# Side-chain swaps in a minibinder against RuvC

The target is the Holliday junction resolvase RuvC from an Acidimicrobiaceae bacterium.

Target sequence: MVCAGIDYSTLSPCICVFKKDGTITPSNCTFSFFALDKWRPRWSALQNVNAYKFPKELKDIDRYDYLAEWTVEQLRWYTGRVEKAILEDYSFGSTGRVFHIAENAGILKHVLKANKFQYETIAPTSIKKFATGKGNSNKEAMLEAWKNEPGTFDLVQETGNPAGDIVDSYFLCKYGVTQ

Starting binder sequence: MITAADRDMIQEFFAFHWLYRVANPGPGAREKLREATRAWAREKVGIDDLKDTSPEGFKRQYLAQQAVERRREQ

Backbone model:
Amino acid sequence: MVCAGIDYSTLSPCICVFKKDGTITPSNCTFSFFALDKWRPRWSALQNVNAYKFPKELKDIDRYDYLAEWTVEQLRWYTGRVEKAILEDYSFGSTGRVFHIAENAGILKHVLKANKFQYETIAPTSIKKFATGKGNSNKEAMLEAWKNEPGTFDLVQETGNPAGDIVDSYFLCKYGVTQ
Amino acid sequence: MITAADRDMIQEFFAFHWLYRVANPGPGAREKLREATRAWAREKVGIDDLKDTSPEGFKRQYLAQQAVERRREQ
């Protein structure tokens, strides 16, 4: 079964793909994400990581379009046979940048559909409960769950982006494989 | 076999293609993009006749070229 976990944002999307038979582990997934120039060579030294340059020049709709098409490219990279993608559903406050978040996610969903990728959404609290046993887990608890996974690997950076996005995308992918 | 260098080159084309598209809108934009991507492929990787100028088209043709070159080196 080929499954993907997509931790999607306007700034730090991360895509986890699992395409092997057997038990999913962090080391037998492939991760695609954007990293700062100074960290990218270290990330790219990992065999299962594809770290890319962030498209700083792009804004608004052009950025959303680029990120969605980039996402599809990462899904096709692994033989174009991704059978299910798991997205984290929105976690809105009632204020702030909700319109940009919704526009960005809407464009991704449209592009996935246009390219015939199946996707499901899961609430943030549900994925946290799946990963750690508690729906209100913080970043530290999610990282601890990652470190306790069989076949885990050391992150080049353990705090901030892309570390949290890698961890989140993995548990989304594992949810899709096991549930 | 797809190498890390292959992935980097394919992503470089992807980035060029989309950034050029954004920077060059308007009448004739489609033809301009096609010409620019053909020139890029010729200059960067020696593909003289890139047939499908989309990112997926470049990926296919580039990987086919790399497979041929690797066989010659055996």

All structures here are computed, and every statement about binding comes from a prediction and not from a measurement.

## 1. Swaps A4L/K59R

In the starting design, the first baseline, A4 in binder helix 1 has no lasting contact with the target, and K59 in helix 3 rests on the target's W77. If A4L/K59R is made, the binder is predicted to bind far better, and this variant becomes the baseline.

L4 lies against the target's R40 and P41. R59 stays on W77 and adds a salt bridge to the target's E73 and hydrogen bonds to the backbone of R76 and W77. The pose shifts: binder D8 pairs with target R40 and binder Q11 reaches target K53, while binder L19 loses its contacts. A larger nonpolar side chain and arginine's extra hydrogen-bond donors could both help, but their shares cannot be separated.

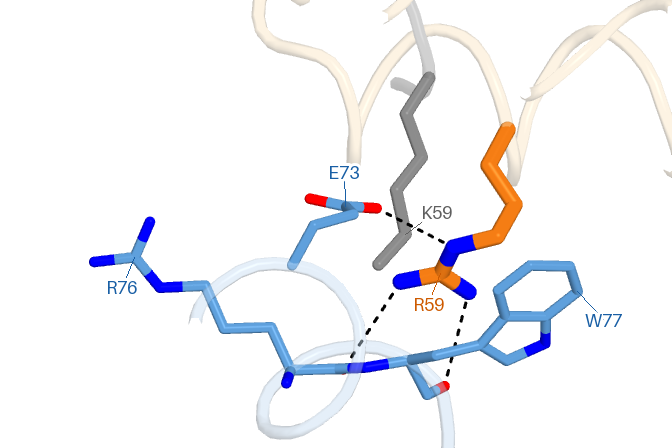
K59R beside target E73, R76 and W77, with the old side chain in gray, the new one in orange and target residues in blue. Each close-up shows one of several predicted models, with close polar atoms joined by dashes; the text goes by what most predictions agree on, which may be fewer bonds.

## 2. Swap R59Y

Binder R59 ties helix 3 to the target's E73, R76 and W77. The R59Y variant's affinity is estimated to be far lower than that of the baseline, which stays.

The model finds no reliable placement for this binder. Tyrosine lacks arginine's charge and multiple donors, so it probably cannot engage the acid and backbone carbonyls here in the same way.

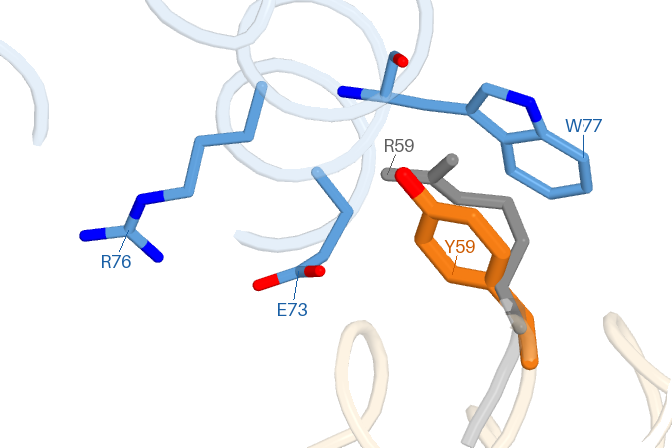
R59Y with target E73, R76 and W77.

## 3. Swap W18E

W18, in binder helix 1, covers the target's L58, D62, Y66 and E69 and hydrogen-bonds to D65. Relative to the baseline, W18E is predicted to bind worse, and it is set aside.

E18 touches only the target's Y66. Binder L19 and V22 pick up contacts nearby, while L4 and R7 lose some at the other end of the helix. The likely cost is the loss of a broad ring and its donor, compounded by a negative charge facing an acidic target helix.

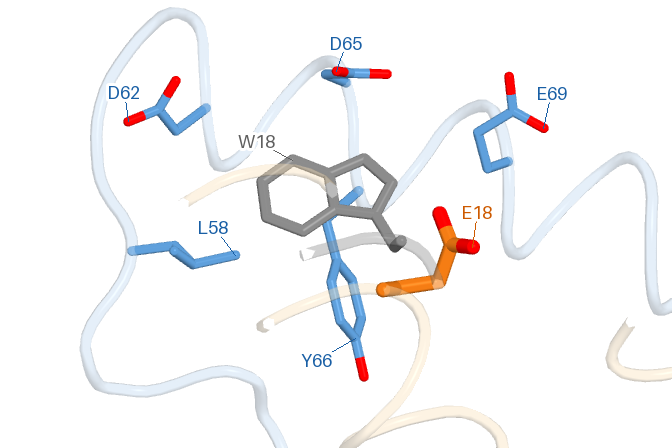
W18E with target L58, D62, D65, Y66 and E69.

## 4. Swaps I10Y/W18F

Both positions lie in binder helix 1: I10 leans on the target's W77, and W18 spans the patch from L58 to E69. The modelled interface after I10Y/W18F is plausibly less stable, so the baseline is kept.

Y10 retains the target's W77, reaches Y52 and hydrogen-bonds to E73. F18 sits against target D65, Y66 and E69 but misses L58 and D62, and it cannot donate a hydrogen bond. The smaller ring may be responsible, although neither swap is tested alone.

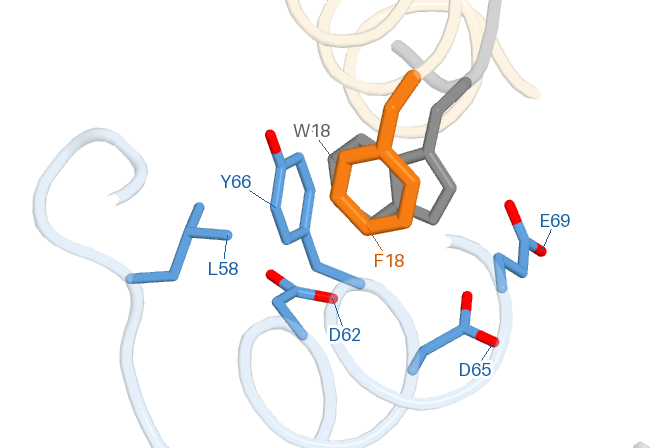
W18F with target L58, D62, D65, Y66 and E69.

## 5. Swaps W18Y/R59K

Binder W18 donates a hydrogen bond to the target's D65, while R59 bonds to target E73 and the backbone of R76 and W77. Under W18Y/R59K, predicted affinity goes down, and neither swap is kept.

Y18 preserves the bond to D65 but falls short of the target's L58 and D62. K59 merely rests on W77, and binder R21 loses its salt bridge to D65. These conservative swaps suggest that reach and donor geometry matter beyond aromaticity or charge, though either could account for the decline.

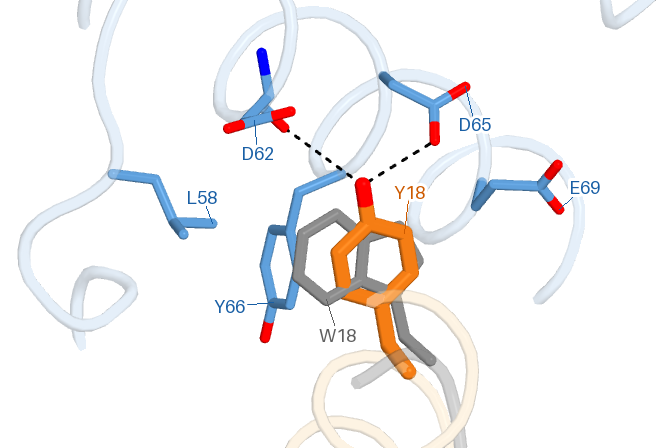
W18Y with target L58, D62, D65, Y66 and E69.

## 6. Swap L4E

Binder L4 nestles against R40 and P41 on a target helix. With L4E in place, the binder is predicted to underperform the baseline by a wide margin, and leucine stays.

No trustworthy complex emerges. Although the target's R40 might seem to invite an acid, binder D8 already pairs with it. Position 4 probably needs nonpolar surface to set against the proline ring and the arginine's hydrocarbon stem.

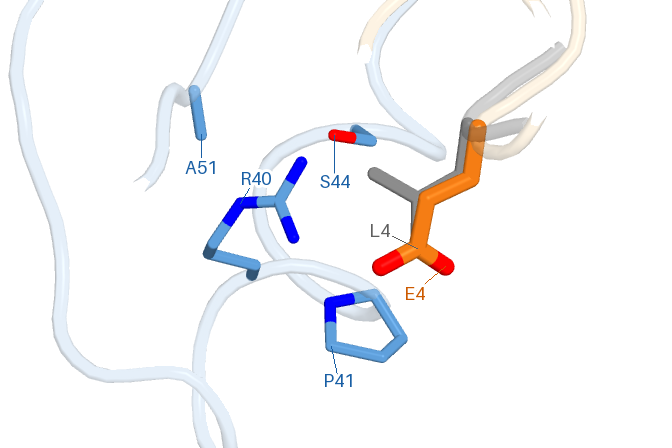
L4E, laid onto the earlier design's pose, with target R40, P41, S44 and A51.

## 7. Swap L4W

The same leucine, which touches target R40 and P41, now becomes an aromatic residue. If L4W is made, the binder is expected to bind far worse, so the baseline is unchanged.

W4 contacts the target's R40 and S44 and hydrogen-bonds to S44, but leaves P41. Farther along, binder Q11 trades target K53 for a bond to Y66, and W18 loses its bond to D65. The bulky ring seems to disturb the seating of helix 1, suggesting that size matters here as well as hydrophobicity.

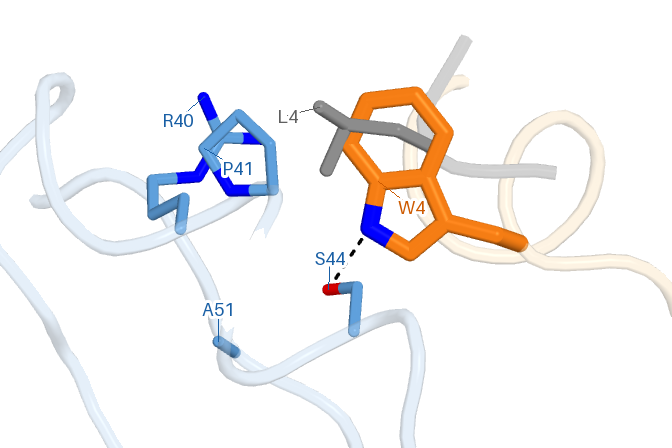
L4W with target R40, P41, S44 and A51.

## 8. Swap R7T

R7, in binder helix 1, lies along the target's strand residue N50 and hydrogen-bonds to it and to the backbone of V49. The R7T variant's affinity is estimated to be higher than that of the baseline, and it becomes the new baseline.

T7 gives up those bonds and simply touches the target's Y52. The contacts alone do not explain the gain. A short side chain may fit more easily than a long, flexible cation that must shed water to enter the interface.

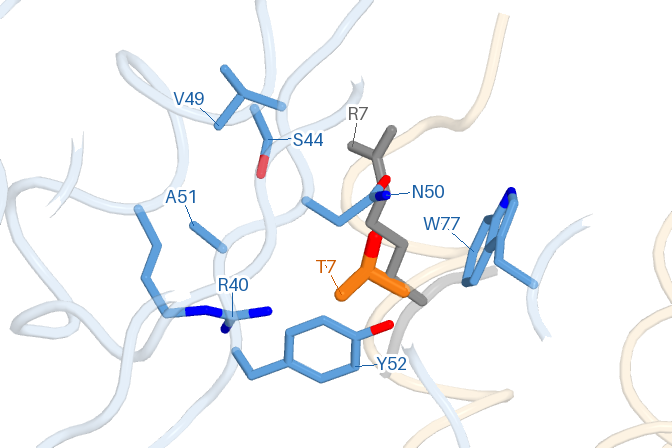
R7T with target R40, S44, V49, N50, A51, Y52 and W77.

## 9. Swaps F14Q/R59Y

F14, in binder helix 1, is surrounded by the target's Y66, E69, W70 and E73. In the new baseline, R59 holds W77 and the backbone of R76 and W77, without the E73 salt bridge. Relative to this baseline, F14Q/R59Y is predicted to bind far worse and is dropped.

The binder shifts, with Q14 hydrogen-bonding to target Y52 and Y59 to target S44. Both abandon the former partners, and binder I2 and W18 also lose contacts. R59Y fared badly alone in step 2, so the contribution of F14Q is uncertain.

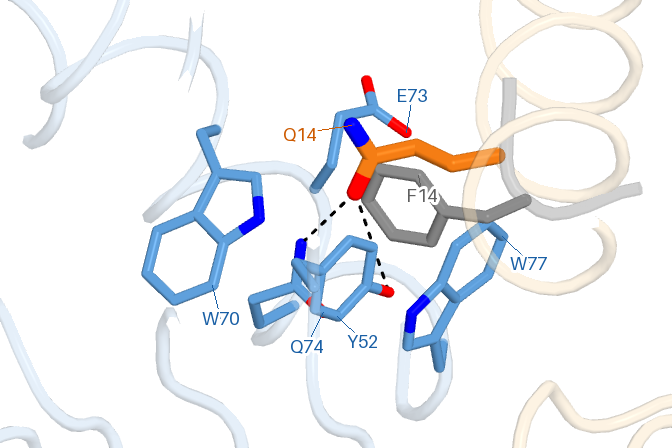
F14Q, with the old binder laid onto the new pose, beside target Y52, W70, E73, Q74 and W77.

## 10. Swaps P55H/R59W

In binder helix 3, P55 touches the target's E73 and R59 bonds to the backbone of R76 and W77. The modelled interface after P55H/R59W is plausibly much less stable, and the baseline stands.

H55 still meets E73 and W59 still meets W77, but the backbone bonds of position 59 vanish. Binder E56 also loses its bond to E73, and I2 leaves W77. New contacts from binder D8 and L63 do not appear to compensate. The result fits a preference for arginine at 59, though P55H may contribute.

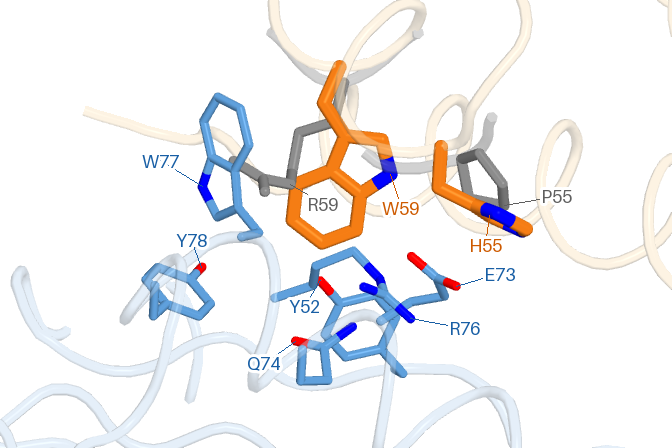
R59W and P55H with target Y52, E73, Q74, R76, W77 and Y78.

## 11. Swap E56Y

E56, in binder helix 3, lies against the target's R76 and hydrogen-bonds to E73 through its own backbone. Under E56Y, predicted affinity holds about steady, and the swap is not carried forward.

Y56 makes the same contacts, and binder R59 gains a bond to the backbone of target E73. The tolerance is understandable, since a main-chain hydrogen bond depends little on the attached side chain.

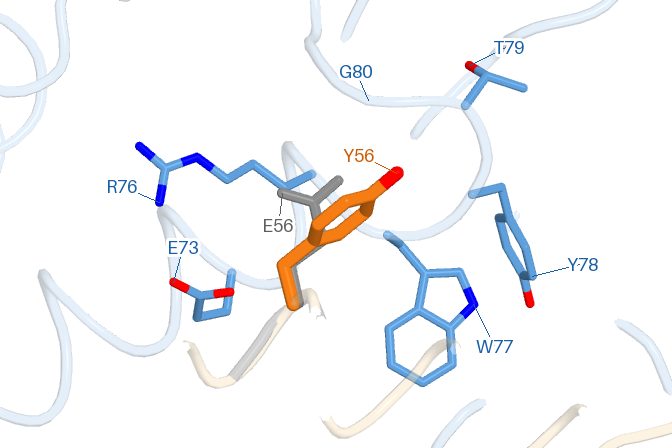
E56Y with target E73, R76, W77, Y78, T79 and G80.

## 12. Swap F14M

Binder F14 sits among Y66, E69, W70 and E73 of a target helix. With F14M in place, the binder is predicted to fall far short of the baseline, so phenylalanine remains.

M14 keeps the target's W70 and E73 and reaches Y52, but loses Y66 and E69. Hydrophobicity alone seems insufficient: a flat, rigid ring probably fills the space beside Y66 and W70 better than a flexible chain.

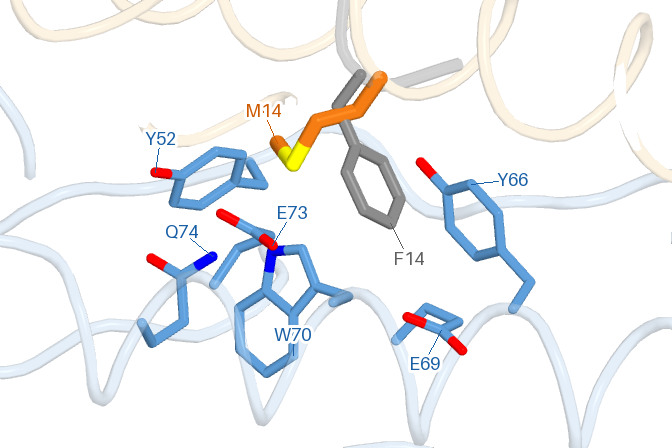
F14M with target Y52, Y66, E69, W70, E73 and Q74.

## 13. Swaps M1I/R21G

M1, in the binder's N-terminal loop, touches the target's A45 and Q47, while R21 in helix 1 forms salt bridges with target D65 and E69. If M1I/R21G is made, binding is predicted to be far worse, and the variant is discarded.

Neither new residue holds a contact. The pose moves, and binder I2, L4 and R59 each lose a partner. Glycine removes a charge that complements the acidic patch and may weaken the helix, but M1I could share the cost.

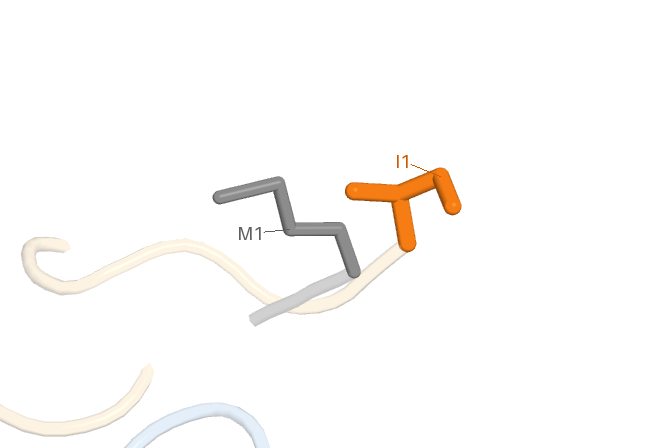
M1I, with the old binder laid onto the new pose and no target residue near enough to be drawn.

## 14. Swap Q11W

Q11, in binder helix 1, lies against the target's Y52 and K53 and hydrogen-bonds to Y66 and the K53 backbone. The Q11W variant's affinity is estimated to be far below that of the baseline, which is retained.

The binder's position becomes uncertain in the model. Glutamine's slim amide can both donate and accept hydrogen bonds, whereas tryptophan can only donate and is probably too large for this site.

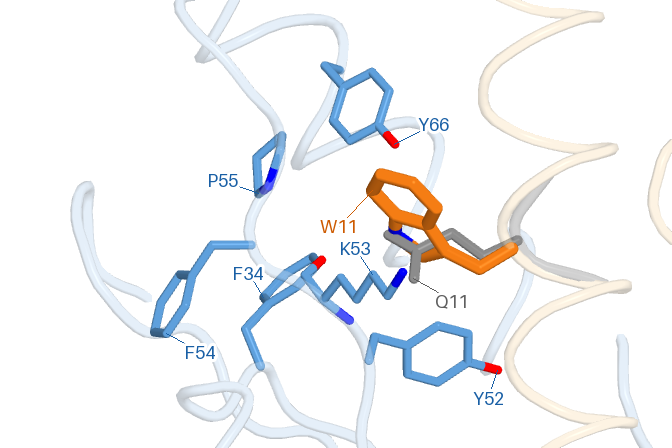
Q11W with target F34, Y52, K53, F54, P55 and Y66.

## 15. Swaps I2L/A15H

I2, in the binder's terminal loop, rests on the target's W77, and A15 in helix 1 only grazes target Y66. Relative to the baseline, I2L/A15H is expected to bind about the same, and it is not adopted.

L2 merely brushes the target's S44, N50, Y52 and Y78, while H15 makes fuller contact with Y66. Binder R59 loses its bond to the R76 backbone. Gains and losses may cancel, or both positions may matter little.

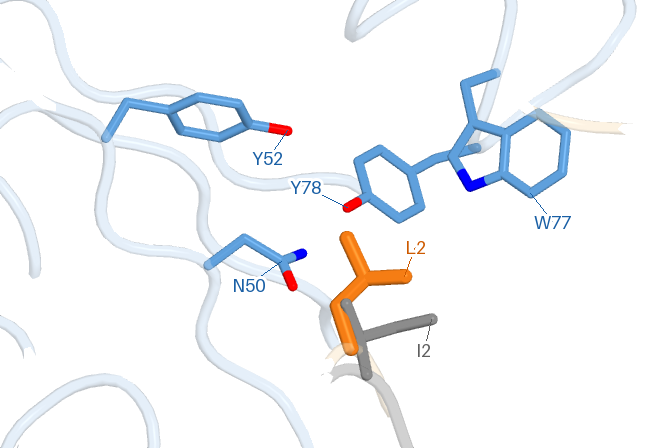
I2L with target N50, Y52, W77 and Y78.

## 16. Swaps L4M/F14V

In binder helix 1, L4 contacts the target's R40, P41 and S44, and F14 contacts Y66, E69, W70 and E73. The interface after L4M/F14V is predicted to be much less stable, leaving the baseline in place.

The model yields no dependable binding arrangement. Valine is much smaller than phenylalanine and less suited to a helix, which could suffice given step 12. The effect of L4M alone is unknown.

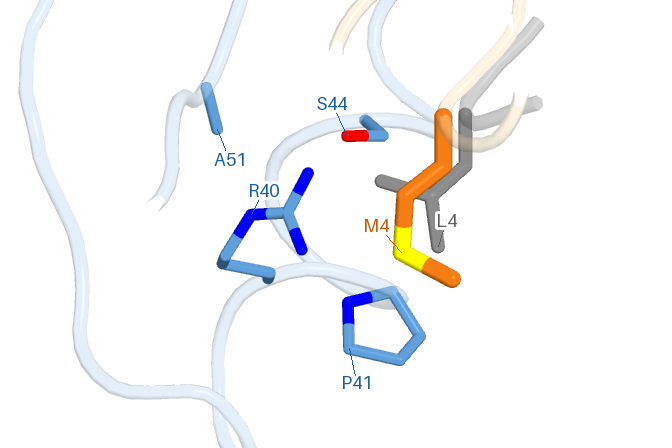
L4M with target R40, P41, S44 and A51.

## 17. Swap R60I

R60, in binder helix 3, only skims the target's R76, Y78 and T79. Under R60I, predicted affinity drops sharply, and arginine is kept.

The binder cannot be docked with confidence, a result that such faint contacts do not explain. A branched, nonpolar residue might unsettle helix 3, or the charge might act at a distance.

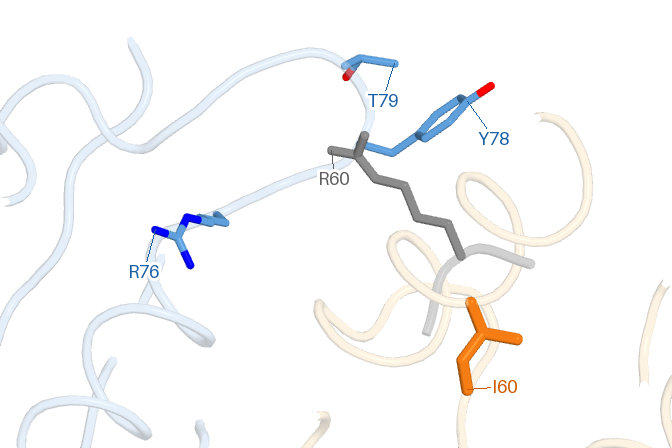
R60I with target R76, Y78 and T79.

## 18. Swaps F14L/W18P

Binder F14 and W18, a helical turn apart, together cover the target's L58 and its helix from D62 to E73. With F14L/W18P in place, the binder is expected to do far worse than the baseline, and both swaps are rejected.

No credible pose is found. Both aromatic rings are gone, and proline, which lacks a backbone NH, probably distorts helix 1. These effects cannot be told apart.

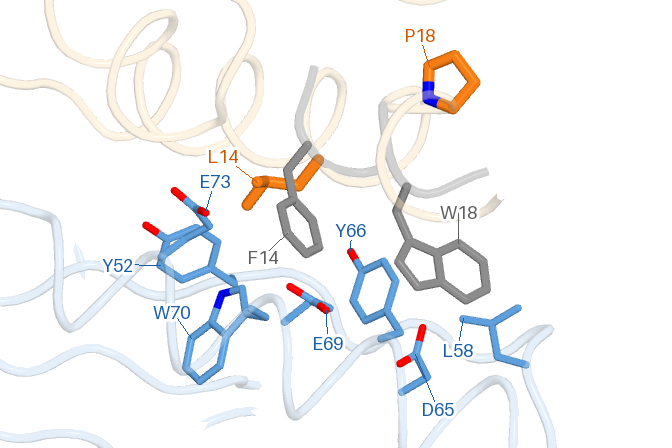
F14L and W18P, laid onto the earlier design's pose, with target Y52, L58, D65, Y66, E69, W70 and E73.

## The resulting design and the preferences of RuvC

The best design is the baseline from step 8, carrying A4L/R7T/K59R. Its interface is modelled with confidence, and it is predicted to bind far better than the starting design.

Final binder sequence: MITLADTDMIQEFFAFHWLYRVANPGPGAREKLREATRAWAREKVGIDDLKDTSPEGFRRQYLAQQAVERRREQ

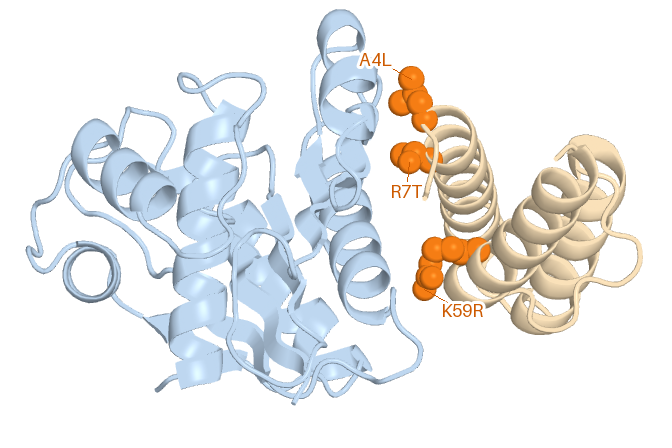
The final complex, with the target in pale blue, the binder in pale orange and the side chains that differ from the start as orange spheres.

The predictions favor an interface carried mainly by binder helix 1. They favor leucine at position 4 against the target's R40 and P41, threonine over arginine at 7 beside Y52, and glutamine at 11 bonding to Y66 and the K53 backbone. Position 14 appears to need phenylalanine's ring beside target Y66 and W70, and position 18 tryptophan's breadth and its bond to D65. Binder D8 and R21 complement the charges of target R40 and D65/E69, although neither is tested alone.

In helix 3, the predictions favor arginine at 59, bonding to the target backbone at R76 and W77, and, for unclear reasons, arginine over isoleucine at 60. Position 56 accepts tyrosine, and I2L/A15H is tolerated as a pair. The changes to avoid are an acid at 4 or 18, tryptophan at 4 or 11, loss of the ring at 14, and an aromatic in place of R59.